Q: The target is the fibrinogen C-terminal domain-containing protein of Stichopus japonicus, possibly just one domain of it.

Target sequence: MDGGVDFNRDWNDYKQGFGFLHREFWLGNEKLAYITNQKDYELRIDFVSKSDDPYFAKYNLFRVSDEGTKYKLVGLGEYDSSSTVGQDGMDPHRGQPFSTRDRDNDGYSSYHCGSSYSNGWWFFGSNVNGYNCYNALLNYPWSNRPHWYNFPGGNNNIQYIEMKIRPV

Starting minibinder: MITLEERKRRLRKVGIRAAYDEDGEEYYVIKGVDKNPRKEAVNPSEDRDIAELLLKWYAKKLQ

Structure prediction before any mutation:
Amino acid sequence: MDGGVDFNRDWNDYKQGFGFLHREFWLGNEKLAYITNQKDYELRIDFVSKSDDPYFAKYNLFRVSDEGTKYKLVGLGEYDSSSTVGQDGMDPHRGQPFSTRDRDNDGYSSYHCGSSYSNGWWFFGSNVNGYNCYNALLNYPWSNRPHWYNFPGGNNNIQYIEMKIRPV
Amino acid sequence: MITLEERKRRLRKVGIRAAYDEDGEEYYVIKGVDKNPRKEAVNPSEDRDIAELLLKWYAKKLQ
């Protein structure tokens, strides 16, 4: 174990943010909602494989709604064709509310994705193109691993993932 | 022009971690990893928009 920050956190922790700015961290859904509703931001996700090969995904808009609407991923723009990670793993996550281990907002009425996968994310409902809960899962706990649909070399090949934004 | 290290220091004071792509474009990290940056910036951006937004956010929360 690398001694990193545990992403198995509750709703309040994901709201406020957690971790350490110089280490692993989640900025906080309240800050994301505030920032992304003040002006337009693009999203970049950087991946590094276990063989240290870099990949990225880019989206031309990233916007998160407020707490009253469950920090929904209301704006996830066009998947940029320059992206090197391959397929758009975030596609079924567009428009989904945020869920955590203690707050089930997903569309999967018989299954609590946040509790079952022990993290916070924009989980989707059941049987979306044969998948449940996620096609991308970047906020993974220590005992699990990140996921991106059809990541090069397979999902076991992801070393780490970083999410970042910049103004359009 | 301030140095890249000073730019990063100033952004960290307001709760922002900066990262840079292959072309030197500045991004603000929202989900970070614990490692030495692999793609340290070649040219720091002079744009400080997100720092001002976070300062306003903190000021609003302290009201």

All structures and binding effects here are predicted by computation, with nothing measured experimentally.

The first trial is Y27N. The binder's Tyr27, on its second strand, hydrogen-bonds to target Glu42 and rests against Arg44, Lys164, Ile165 and Arg166. What happens?

A: The modelled interface improves, and Y27N enters the running best. Asn27 keeps the contacts with target Lys164, Ile165 and Arg166 but gives up Glu42 and Arg44. Binder Tyr28 gains contact with target Ile165, while binder Asp21 and Glu26 lose polar links. These changes do not readily explain the gain, though the ring appears dispensable.

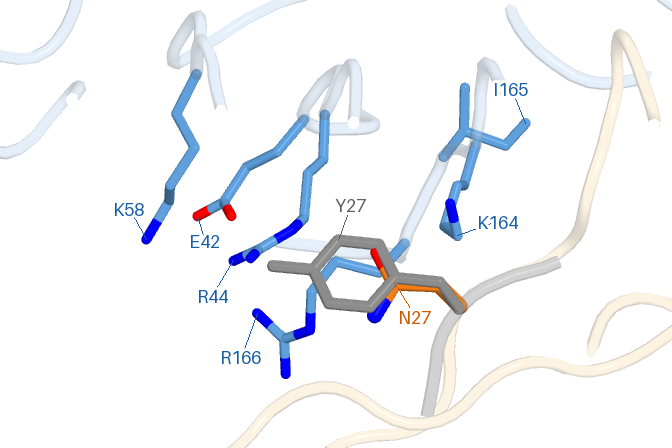
Y27N, with the old side chain gray, the new one orange, and target residues including Glu42, Arg44, Lys164 and Arg166 blue. The close-ups each come from a single predicted structure, whose polar contacts are dashed; the text follows the consensus of the predictions, so the two can differ.

Q: What about R10K? Arg10, in the binder's first helix, has no lasting contact with the target.

A: Predicted affinity is essentially unchanged, so Arg10 stays. Lys10 makes no steady contact either and preserves the positive charge.

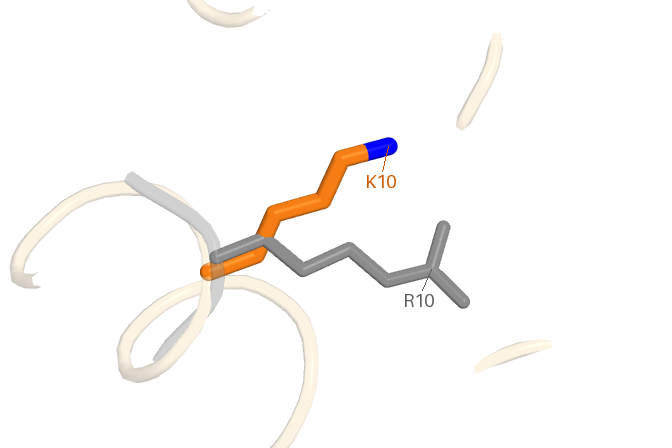
R10K, with no target residue near enough to draw.

Q: Next is E26N, on the binder's second strand, where Glu26 only grazes target Arg166.

A: There is a large predicted loss, and the binder cannot be placed reliably. So faint a contact hardly explains that. Perhaps the negative charge matters near Arg166, or asparagine supports the strand less well.

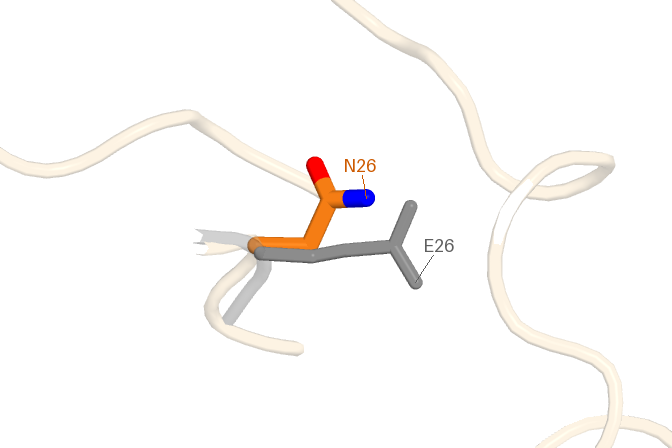
E26N, with no target residue within drawing range.

Q: Its neighbor Glu25 lies against target Arg166 and forms a salt bridge with it. How does E25L fare?

A: The modelled interface is about as good as before, and the mutation is not kept. Leu25 still touches target Arg166, and the backbone of binder Glu26 regains a hydrogen bond to that arginine. The salt bridge seems to add little, or to be easily offset.

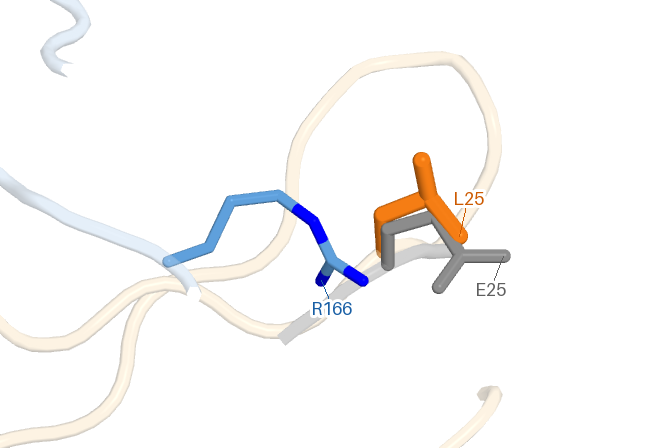
E25L beside target Arg166.

Q: Ile16, in a binder loop, leans on target Leu27. What does I16E do?

A: It is predicted to impair binding severely, leaving no dependable pose. A carboxylate is probably a poor partner for leucine, which cannot replace the water that a charge sheds on burial.

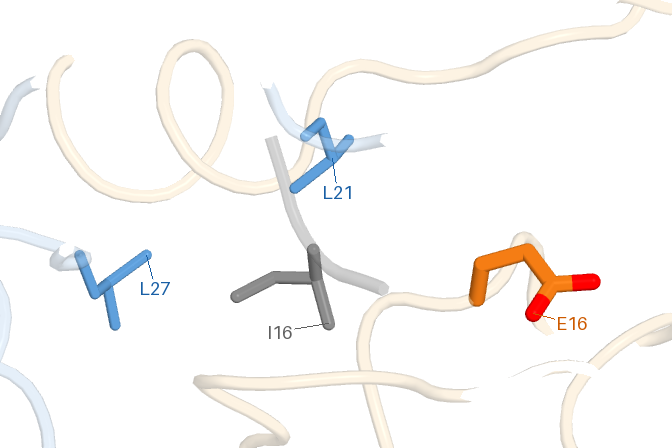
I16E near target Leu21 and Leu27, with the variant laid onto the earlier design's pose.

Q: Now Y28S. Binder Tyr28 touches target Tyr41, Ile165 and Pro167, and its backbone hydrogen-bonds to that of Ile165.

A: Predicted affinity falls, and the binder's placement becomes uncertain. Serine could still make the backbone bond, so the likely cost is losing a broad ring against these largely nonpolar neighbors.

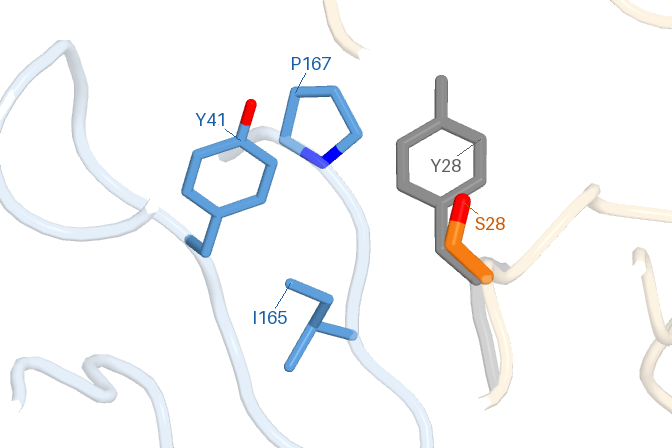
Y28S with target Tyr41, Ile165 and Pro167.

Q: Farther along that strand, Ile30 nestles among target Leu27, Leu32, Phe62, Met163 and Ile165, sharing backbone hydrogen bonds with Leu27 and Met163. What comes of I30Y?

A: The modelled interface deteriorates sharply, and no convincing arrangement emerges. This hydrophobic pocket probably suits a compact side chain, with too little room for a ring and its hydroxyl.

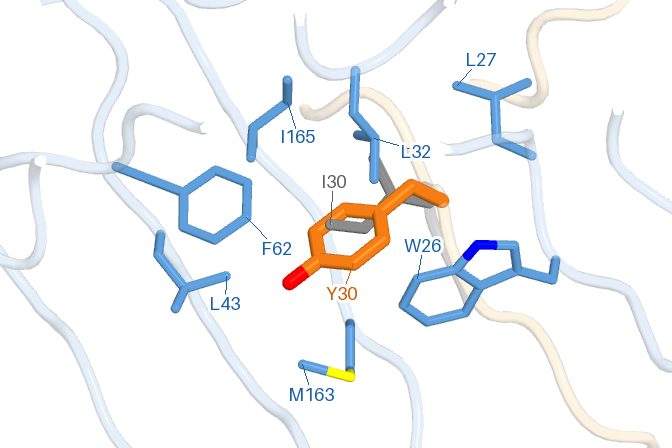
I30Y amid target residues including Leu27, Leu32, Phe62, Met163 and Ile165.

Q: E25I returns to binder Glu25, which is salt-bridged to target Arg166. Does it matter?

A: Predicted binding holds level, and Glu25 remains. Ile25 stays against the arginine, while binder Asp21 touches target Arg44 and binder Asp47 forms a salt bridge with target Lys39. As with leucine, the charge at position 25 looks optional.

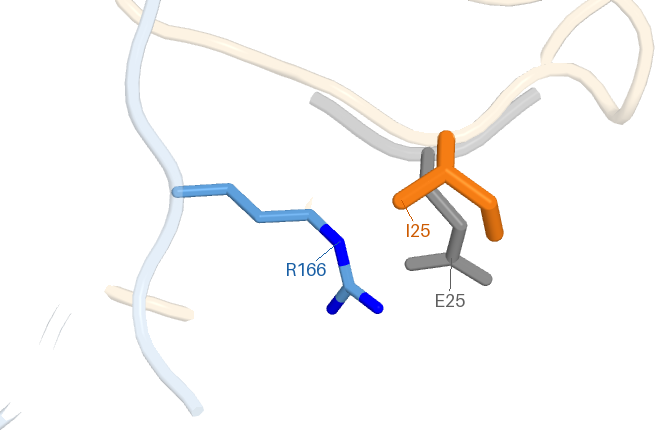
E25I next to target Arg166.

Q: Binder Lys31 lies along target Phe7, Trp26 and Met163. It hydrogen-bonds to the backbones of Leu138 and Ile161, and pairs its own backbone with Met163. What about K31F?

A: A steep predicted loss follows, with no trustworthy pose. Lysine probably meets two needs here: its carbon chain suits the nonpolar walls, and its amino tip can bond to backbone carbonyls. Phenylalanine is bulkier and has no such donor.

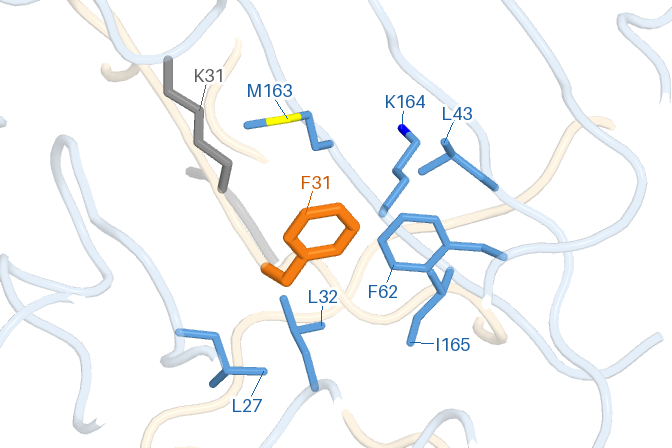
K31F with target residues including Leu27, Phe62, Met163 and Ile165.

Q: And V29Y? Val29, on the same binder strand, contacts target Phe25 and Glu162.

A: Predicted affinity drops greatly, and the model cannot settle on a binding position. Tyrosine may crowd a spot where a small branched residue lets the strand lie close to the target.

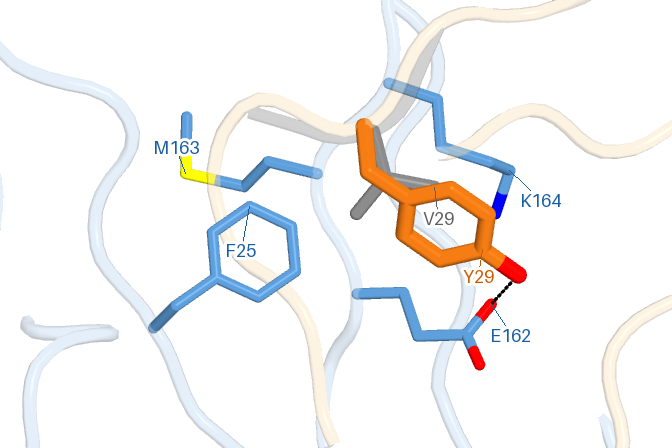
V29Y by target Phe25, Glu162, Met163 and Lys164.

Q: The next trial is I16M/L53I. Binder Ile16 touches target Leu27, and Leu53, in the binder's second helix, touches target Gln38.

A: The pair is predicted to improve binding, and both join the running best. Met16 keeps a nonpolar contact with target Leu27. Ile53 meets target Tyr34, Ile35, Gln38 and Lys39, and binder Asp49 gains contact with Lys39. A closer fit against the target's helix is plausible, but neither mutation can be credited alone.

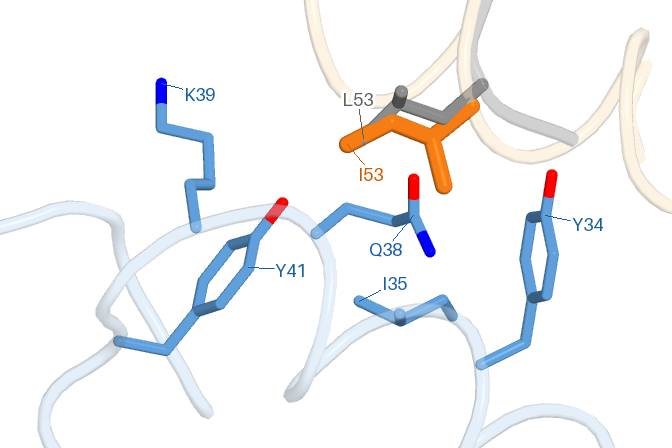
L53I facing target Tyr34, Ile35, Gln38, Lys39 and Tyr41.

Q: What of K35E? Lys35, in the loop after the binder's second strand, just brushes target Tyr160.

A: It brings a large predicted gain and is carried forward. Glu35 rests against target His22, and their backbones hydrogen-bond. That bond needs no particular side chain, so the mutation may work by repositioning the loop. A negative charge may also be more welcome near target His22 and Arg23.

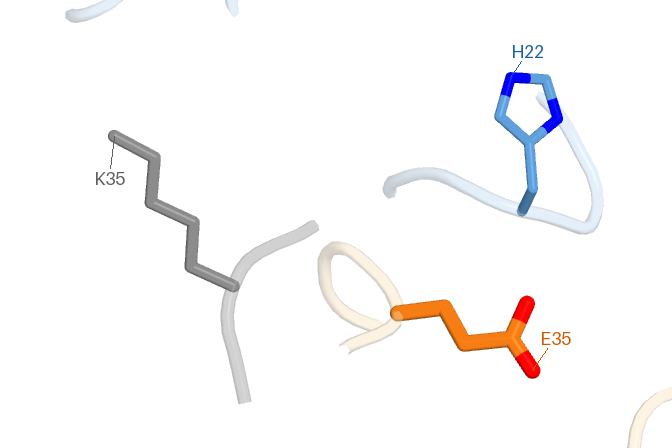
K35E at target His22, with the old binder laid onto the new pose.

Q: Ala18, on the binder's first strand, makes no steady target contact. How does A18P do?

A: The modelled interface deteriorates, so Ala18 stays. Pro18 has no steady contact either, although binder Arg12 and Tyr28 pick up target Leu21 and Ile165. Those additions do not explain a loss. Proline lacks a backbone NH and may distort the strand.

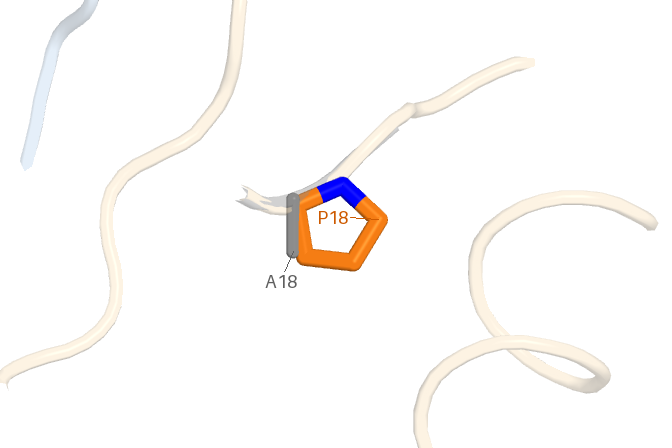
A18P, with no target residue close enough to show.

Q: Then comes R10K/A18P, at two binder positions that lack steady target contacts.

A: This too is predicted to impair binding and is set aside. Neither new residue engages the target, and the same contacts appear elsewhere as with A18P alone. Since R10K was neutral earlier, proline is the likely cause.

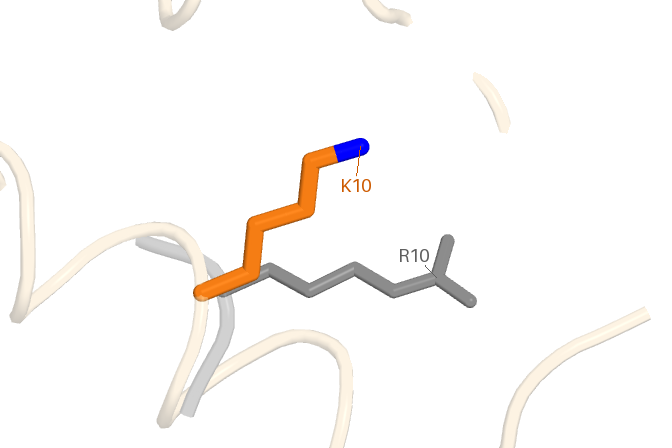
R10K from the double mutant, with no target residue nearby to draw.

Q: Leu54, in the binder's second helix, sits against target Ile35. What follows from L54E?

A: Predicted affinity falls steeply. Glu54 has no stable contact with the target. Binder Met16 loses target Leu27, Asp34 loses its salt bridge to Arg23, and Glu35 no longer rests on His22, while a few contacts form elsewhere. Putting a charge against a nonpolar patch probably shifts the whole binder.

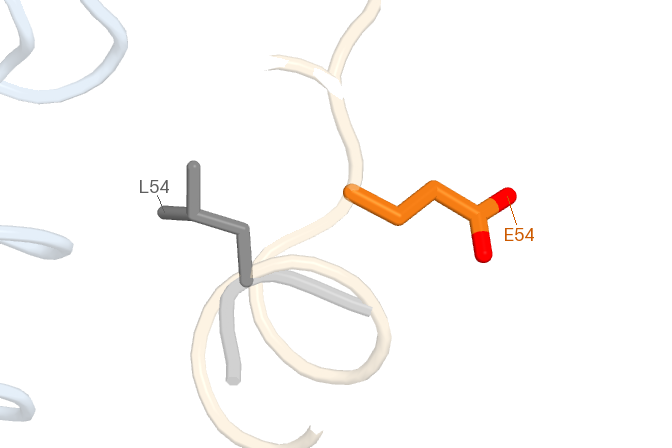
L54E, with the old binder laid onto the new pose and no target residue close enough to draw.

Q: What about N36D? Asn36, in a binder loop, has no persistent target contact.

A: The result is a predicted loss, and Asn36 is kept. Asp36 makes no steady contact either, though binder Asp21 regains its salt bridge to target Arg44. The contacts leave this outcome unexplained.

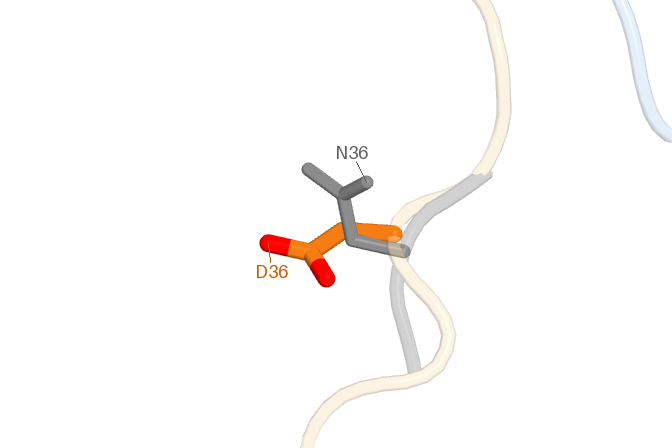
N36D, with no target residue in range to draw.

Q: Which design is best overall?

A: The one carrying I16M/Y27N/K35E/L53I. Its predicted binding is far better than that of the start, and its interface is modelled with confidence.

Final sequence: MITLEERKRRLRKVGMRAAYDEDGEENYVIKGVDENPRKEAVNPSEDRDIAEILLKWYAKKLQ

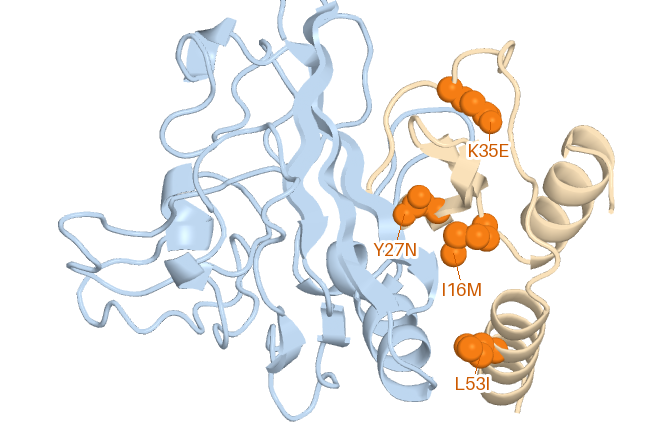
The final complex, with the target pale blue, the binder pale orange and the side chains that differ from the start as orange spheres.

Q: What does this target want from a binder?

A: The predictions favor a strand that pairs with the target's backbone at Met163 and Ile165. Along it, they favor an aromatic residue at binder position 28, a small branched one at 29, a compact hydrophobe in the pocket at 30, and lysine at 31 to reach the target's backbone. Asparagine does better than tyrosine at 27, glutamate does much better than asparagine at 26, and 25 is tolerant.

Around that strand, they favor nonpolar side chains at binder position 16, against target Leu27, and at 53 and 54, against the helix bearing target Tyr34 and Ile35. Glutamate is preferred to lysine at 35, beside target His22. In the final model, binder Arg17, Asp34 and Asp49 add salt bridges and Trp57 lies on the target's helix, though none of these was varied.

The predictions argue against bulky rings at binder positions 29 to 31, serine at 28, glutamate at 16 or 54, proline at 18 and aspartate at 36.